The surface this antibody covers lies mostly on helices near the N-terminus of the target, a nuclear transport factor 2 family protein from Streptomyces, or possibly one domain of it. Leucines sit among charged side chains here, with loops and a short stretch of strand alongside.

The target sequence is: MDLLTAAGADHVRLLYDYLDAGDPDGCGSLLHEAVVAQLPGRPPARGRTEALRAHALPAFPRVRHAVDRLTARDRTVTVTGRRIPADGAAPEQRFVDVFTVGDDGLLRTWARSFTAVP

The starting Fv is: VH: QVQLVESGGGLVKPGGSLRLSCAASGFTLTGSAISWVRQAPGKGLEWVGRIQITPSGSTTDYAAPVKGRFTFSRDDSKNTLYLQMSSLKTEDTALYYCTTTDLKLGFRFFFFAYWGQGTLVTVSS VL: DIQMTQSPSSLSASVGDRVTITCRASQSISKYLNWYQQKPGKAPKFLIYAASTLYGGVPSRFRGSGSGTDFTLTISSLQPEDFATYYCQQVKSFPITFGQGTKVEIK

This is the structural model for those sequences.
């Protein structure tokens, strides 16, 4: 197994834990300074601050991430999971995240799509 | 000041069990990756396994010679990692180190910047 | 598994000598190679990562080079504190593996 790919998988699991805890410093420690984040219908967000703003800040109310499946190969980590709102008023959303892992073990790209249609 | 201190080594007969401790200070185990590396007397370094600790759990990898016989556990209140060794063999005789990365390097794993002093395990009839 | 082979297994040198140690991987590991120094009775000391980058506080007389399968550690002017055993470590894939070591002794 490629160690950078394994490190990336572990970093992706940590990223969701830090997101759920509301810990932007923890999240930032896993992202490359030049990370690029992509959400559907939005221009690419560049850099740690903009990437976290694009993915984390739309959590109204606070959400939890449940990882249903994680696969990692060739420095690419793919996650299928659910965003679960804390208050239960909004339905959970199913998502697919695709990350790429840099030579330093940090996450370089973070693309999210939503798979469920309410 | 990151510090790791191993303990729990000793003499044990083949087939026996032993639990090693790795007490950490200067950082918390949560969010960290810890590896064990062993060194047989007069021999080189051999990676034994690692644990990555997260708020939600842990992931582990073990080297083939110890898989199924060695198991990690931890006590977060003592900031201590344990290596439970069972079904010990004479080839497990070694000085056992716990080691971790320097988080300032941006790499979370396998860059063993901090080491303990080691604890000696002798498996002999 | 990726086997790491160091040469020589031992060498004798005098203070001030230039010392070169090689490490060969059984398959390409790109630049994912580290070097460690170990003195008798002590834990290993981290020297170099990513084949050529010195860890903080390591003297500039140490130099790492190479990529792919062939790597070199060079000490440009050997000092008394450099007599030790040196290990390379591949960090490309599981299981993590080390070279067998190169002992540098006083001539």

HC and LC mark the antibody's heavy and light chains, each numbered sequentially; residues without either label belong to the target. Nothing here is measured in a lab, and every structure and outcome comes from computation. The starting Fv is the first working design, and since it has no reliably modelled position on the target, its residues have no contacts we can trust.

The first candidate swaps HC arginine 50 to glutamine in CDR-H2 and LC tyrosine 32 to phenylalanine in CDR-L1. It is predicted to bind more weakly. A positive charge and a hydroxyl are gone, but the complex remains too uncertain to say which loss matters.

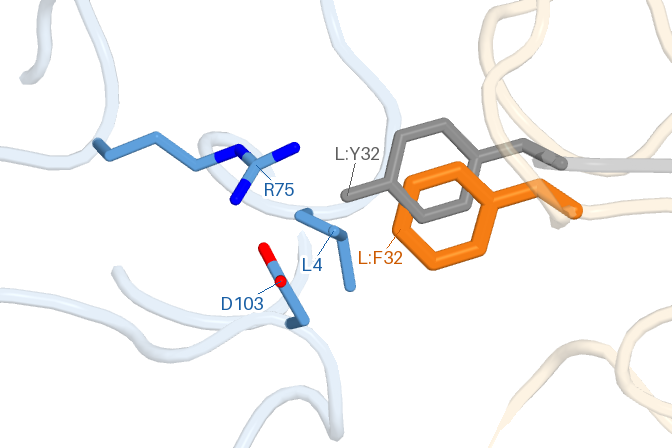
LC tyrosine 32 to phenylalanine near Leu4, Arg75 and Asp103, with the old side chain gray, the new one orange and target residues blue. In every panel, a dashed line is a polar contact in that particular model; only those that persist from model to model count as bonds in the text.

Again from the start, HC arginine 50 goes to lysine and LC phenylalanine 94, in CDR-L3, to tyrosine. The predicted effect is about neutral. Both swaps are conservative, keeping a charge and a ring respectively, and neither settles the binding mode. The working design stays.

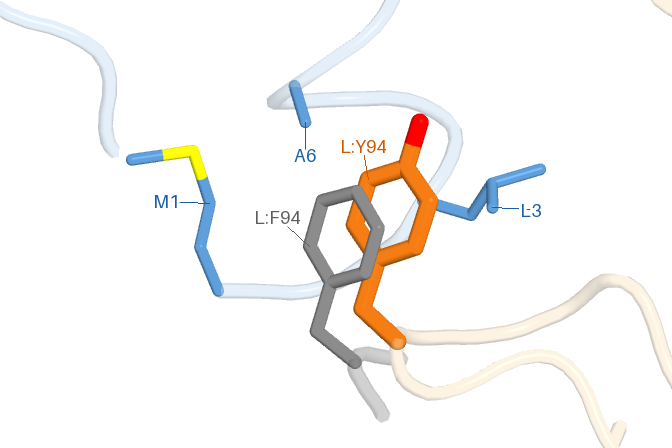
LC phenylalanine 94 to tyrosine, with Met1, Leu3 and Ala6.

In CDR-H3, the next candidate changes HC phenylalanine 109 to lysine and HC phenylalanine 110 to methionine. The modelled interface deteriorates. Trading neighbouring rings for flexible chains, one of them charged, may cost useful hydrophobic surface, though there is no dependable placement to check this against.

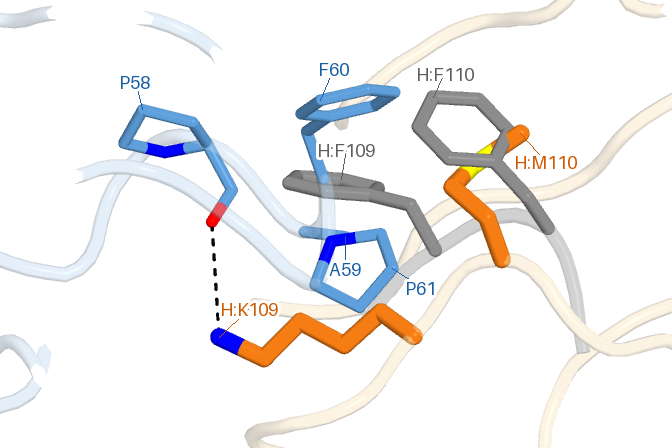
HC phenylalanine 109 to lysine and phenylalanine 110 to methionine near Pro58, Ala59, Phe60 and Pro61, with the old binder superposed on the new pose.

LC tyrosine 32 to lysine comes paired with LC lysine 92 to histidine, in effect moving a positive charge from CDR-L3 to CDR-L1. The pair is expected to reduce affinity. The orientation is still unresolved, so contacts offer no explanation.

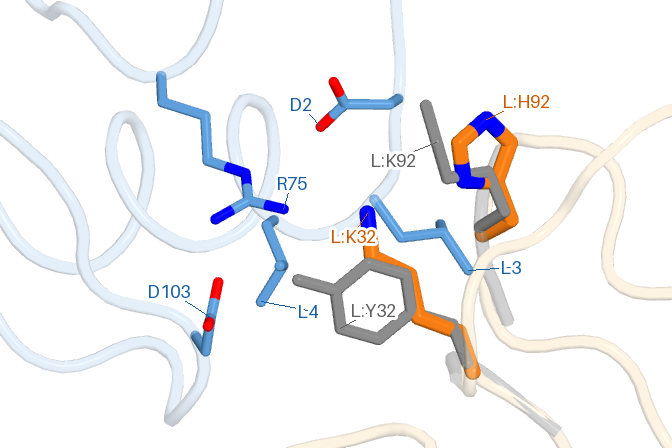
LC tyrosine 32 to lysine and lysine 92 to histidine, with Asp2, Leu3, Leu4, Arg75 and Asp103.

Another candidate takes HC arginine 108, in CDR-H3, to isoleucine and LC lysine 31, in CDR-L1, to arginine. Here the predicted effect is negative. Isoleucine gives up arginine's reach and side-chain hydrogen bonding, making it the more drastic swap, but the model neither places this Fv with confidence nor separates the two changes.

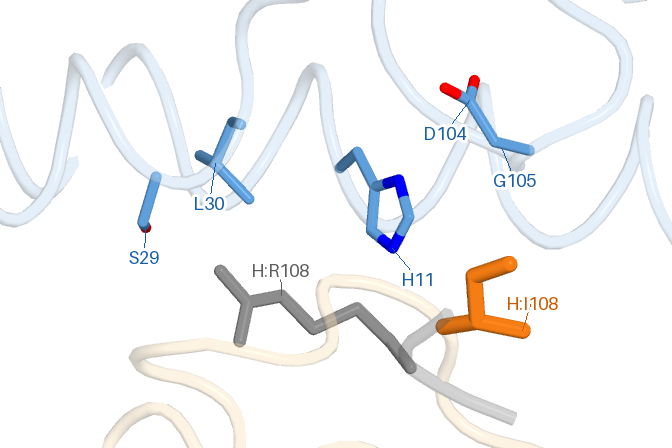
HC arginine 108 to isoleucine, with His11, Ser29, Leu30, Asp104 and Gly105.

Now HC glycine 106 to aspartate, in CDR-H3, accompanies LC tyrosine 32 to phenylalanine. Binding is predicted to be weaker, and the complex stays ill defined. Aspartate restricts the backbone and brings a negative charge toward a surface already rich in aspartates; either could be unhelpful.

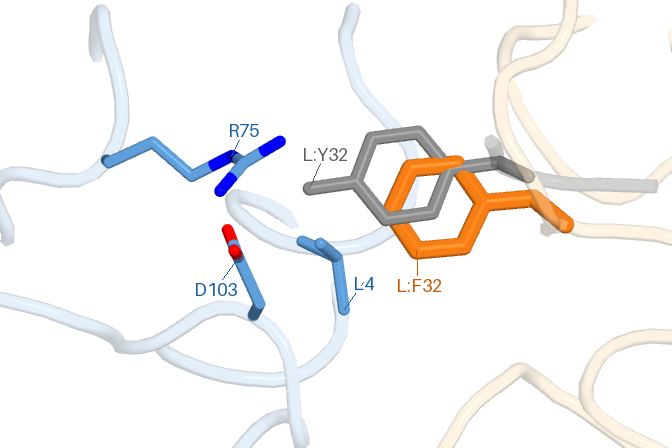
LC tyrosine 32 to phenylalanine, beside Leu4, Arg75 and Asp103.

Within CDR-H2, HC threonine 54 becomes glutamate and HC serine 56 becomes alanine. The modelled interface deteriorates with these swaps. The added acid or the lost hydroxyls might be responsible, but no trustworthy contacts emerge to decide it.

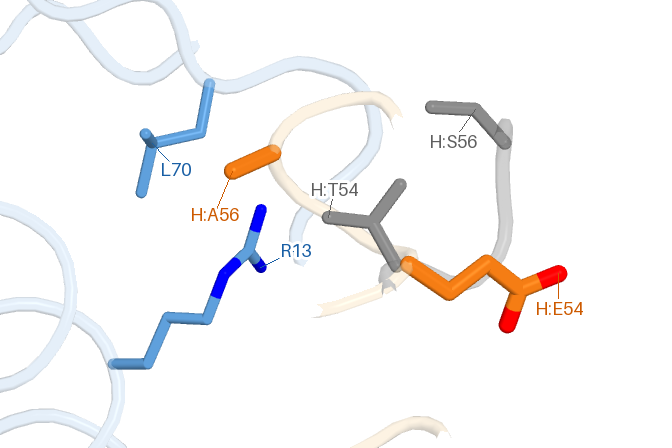
HC threonine 54 to glutamate and serine 56 to alanine near Arg13 and Leu70, with the old binder superposed on the new pose.

The following candidate changes HC glycine 31 to threonine in CDR-H1 and HC glycine 106 to serine. It is expected to reduce affinity, so the starting Fv remains the working design. Glycine allows backbone shapes that other residues find costly, a possible reason, although the placement is again uncertain.

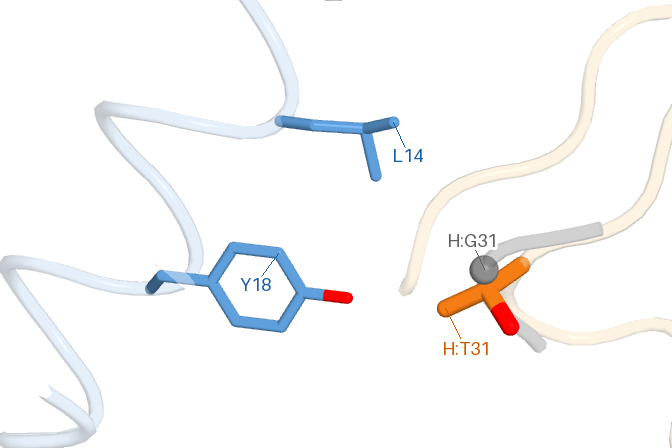
HC glycine 31 to threonine, with Leu14 and Tyr18.

HC phenylalanine 107 to asparagine, in CDR-H3, is then combined with LC tyrosine 32 to phenylalanine; neither old residue has a defined partner. This candidate is predicted to bind more tightly and becomes the working design. The Fv now takes up a well-defined position, with HC Asn107 against His11 and Leu30, and LC Phe32 against Leu4 and Arg75. A plain ring plausibly suits the leucine, and a smaller residue may let CDR-H3 settle. Neither swap can take the credit alone, and LC Phe32 has already appeared with other partners without a predicted gain.

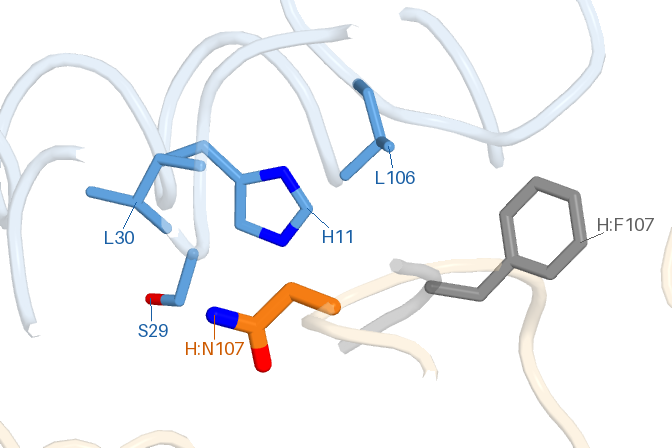
HC phenylalanine 107 to asparagine near His11, Ser29, Leu30 and Leu106, with the old binder superposed on the new pose.

On that background, HC glutamine 52, a CDR-H2 residue resting against Asp10, is swapped to tyrosine. Predicted binding is essentially unchanged. The tyrosine also lies against Asp10, and HC Thr54 picks up a hydrogen bond to Asp17. The ring seems to fit without offering a net advantage, and it is not kept.

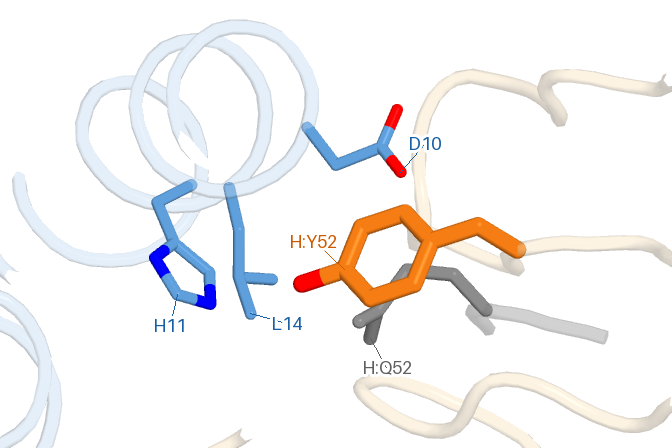
HC glutamine 52 to tyrosine, with Asp10, His11 and Leu14.

Next comes HC serine 56 to arginine, at a position where the serine hydrogen-bonds to Asp17. The modelled interface holds about level. The arginine lies along Asp17, forms salt bridges with it and Asp20, and hydrogen-bonds to the backbone of His65, while HC Asn107 loses touch with His11. That loss, or the cost of ordering and desolvating a long charged chain, may cancel the new interactions. Serine stays.

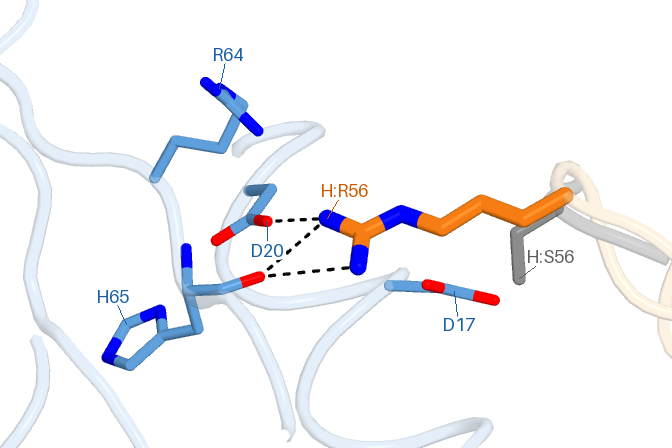
HC serine 56 to arginine, with Asp17, Asp20, Arg64 and His65.

HC threonine 54, which contacts Leu14, is changed to methionine. The predicted effect is strongly positive, and this becomes the working design. Methionine keeps Leu14 and extends across Asp10 and Arg13, while the backbone of HC Ser56 gains a hydrogen bond to Asp17. This swap is made alone, so the gain belongs to it. A long, flexible, uncharged chain probably covers both the leucine and the nonpolar stems of its charged neighbours on the helix, which threonine is too short to do.

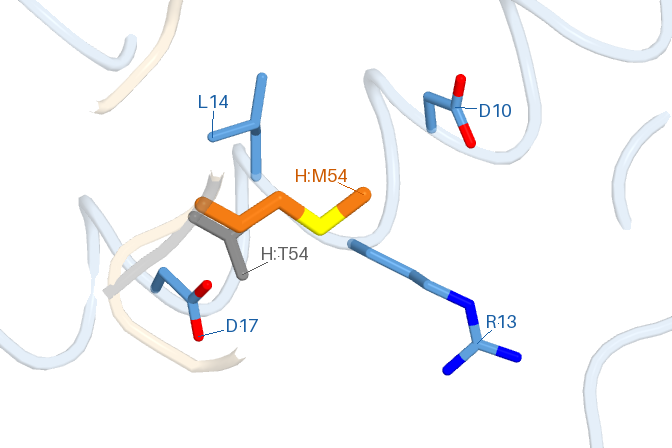
HC threonine 54 to methionine, with Asp10, Arg13, Leu14 and Asp17.

With HC Met54 in place, HC glutamine 52 to tyrosine is tried again, the glutamine still lying on Asp10. This time the candidate is predicted to bind more weakly and is dropped. Tyrosine reaches Leu14 as well as Asp10, but HC Met54 comes off Asp10 and HC Phe109 comes off Leu3. Ring and methionine appear to compete for the same patch, which would explain why tyrosine is tolerated beside the smaller threonine.

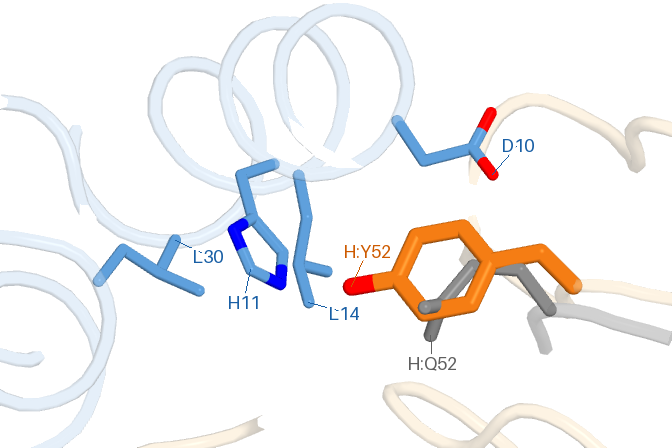
HC glutamine 52 to tyrosine, with Asp10, His11, Leu14 and Leu30.

LC phenylalanine 32, which sits against Leu4, goes to leucine. Little change in affinity is expected. The leucine only grazes Leu4 and Arg75, and HC Phe109 loses its contact with Leu3. Close aromatic packing here therefore seems dispensable on this background, but with nothing gained the working design keeps phenylalanine.

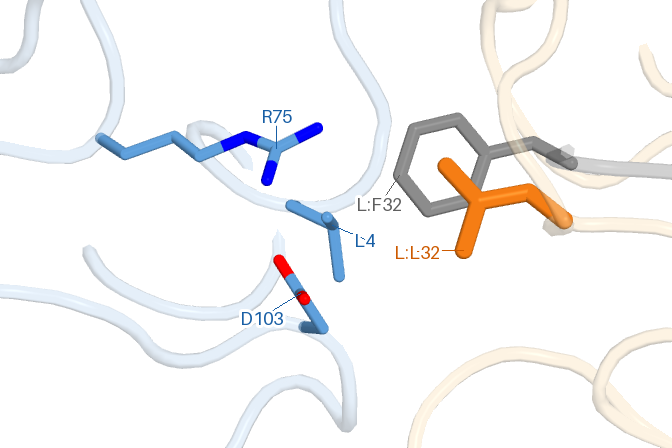
LC phenylalanine 32 to leucine, with Leu4, Arg75 and Asp103.

The next pair is HC glutamine 52 to proline and LC isoleucine 96 to glutamine, in CDR-L3; the old residues touch Asp10 and Leu3 respectively. The modelled interface deteriorates sharply, and the Fv no longer has a reliable position. Proline could distort CDR-H2, and glutamine puts a polar group where a hydrophobic chain met a leucine. Either or both may be at fault, and neither is carried forward.

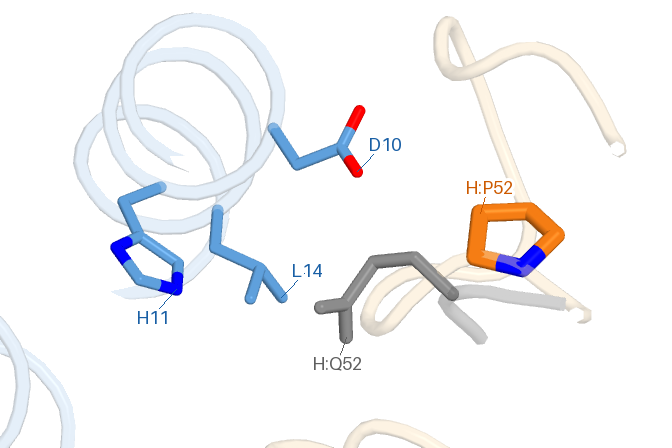
HC glutamine 52 to proline near Asp10, His11 and Leu14, with the variant superposed on the earlier design's pose.

HC asparagine 107, lying against His11 and Leu30, is swapped back to phenylalanine, together with LC phenylalanine 94 to glycine. LC Phe94 touches Leu3 and makes a main-chain hydrogen bond with Met1. The combination is expected to enhance affinity and becomes the working design.

HC Phe107 now rests on Asp104, while HC Arg108 gains contact with His11 and hydrogen-bonds to both the side chain and backbone of Ser29. LC Gly94 keeps the bond to Met1 but not the Leu3 contact; LC Ile96 also leaves Leu3, and HC Phe109 leaves Ala7. Removing the LC ring may give CDR-H3 room to reseat, although the swaps cannot be separated. Evidently asparagine at HC 107 is not required for a well-defined complex.

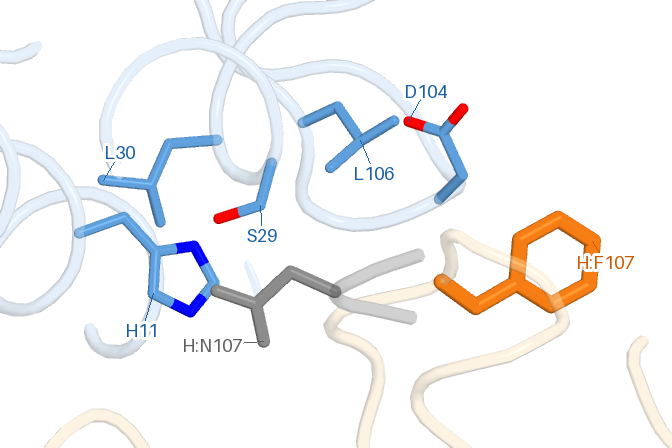
HC asparagine 107 to phenylalanine, with His11, Ser29, Leu30, Asp104 and Leu106.

In CDR-H1, HC threonine 30 goes to tryptophan and HC glycine 31 to leucine. The threonine just brushes Tyr18, and the glycine brushes Leu14 and Tyr18. This candidate is predicted to bind far more weakly, and its placement becomes uncertain. Light contact need not mean spare room: the larger side chains may collide with the helix, or the loop may need its glycine. Both swaps are discarded.

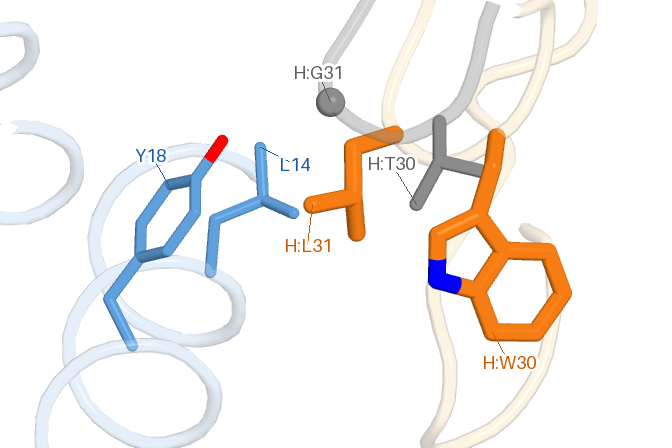
HC glycine 31 to leucine and threonine 30 to tryptophan, with Leu14 and Tyr18.

The best design overall thus differs from the start by HC threonine 54 to methionine, LC tyrosine 32 to phenylalanine and LC phenylalanine 94 to glycine. It has a confidently modelled interface and is predicted to bind much more tightly than the starting Fv.

Its sequence is: VH: QVQLVESGGGLVKPGGSLRLSCAASGFTLTGSAISWVRQAPGKGLEWVGRIQIMPSGSTTDYAAPVKGRFTFSRDDSKNTLYLQMSSLKTEDTALYYCTTTDLKLGFRFFFFAYWGQGTLVTVSS VL: DIQMTQSPSSLSASVGDRVTITCRASQSISKFLNWYQQKPGKAPKFLIYAASTLYGGVPSRFRGSGSGTDFTLTISSLQPEDFATYYCQQVKSGPITFGQGTKVEIK

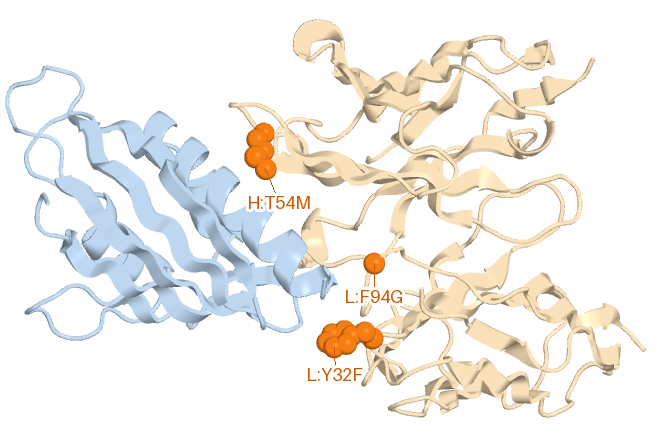
The whole final complex, with the target pale blue, the binder pale orange and side chains that differ from the start as orange spheres.

What the predictions favor on this target is hydrophobic cover for the helical leucines, with polar partners for the surrounding aspartates. The clearest preference is a long, flexible, uncharged side chain at HC 54, spanning Asp10, Arg13 and Leu14. Around it, HC Arg50 forms a salt bridge and HC Thr59 a hydrogen bond with Asp10, and a small hydroxyl at HC 56 suffices for Asp17.

Leu3, Leu4 and Ala7 are covered by the rings of HC Phe109, HC Phe110 and LC Phe32, though leucine serves about as well at LC 32. HC Arg108 supplies reach and hydrogen bonding across His11, Ser29, Leu30, Leu106 and the Asp104 backbone. LC Lys31 and LC Lys92 pair with Asp103 and Asp2, while LC 94 holds Met1 through the main chain and needs no side chain to do so. Most of these roles are read from the final model and are not tested singly.

The predictions argue against a bulky ring at HC 52 beside the methionine and, from paired swaps only, against enlarging HC 30 and 31, replacing the rings at HC 109 and 110, or combining proline at HC 52 with a polar LC 96. Extra salt bridges at HC 56 bring no predicted benefit, so the favored design fills the helical surface without crowding the residues already seated on it.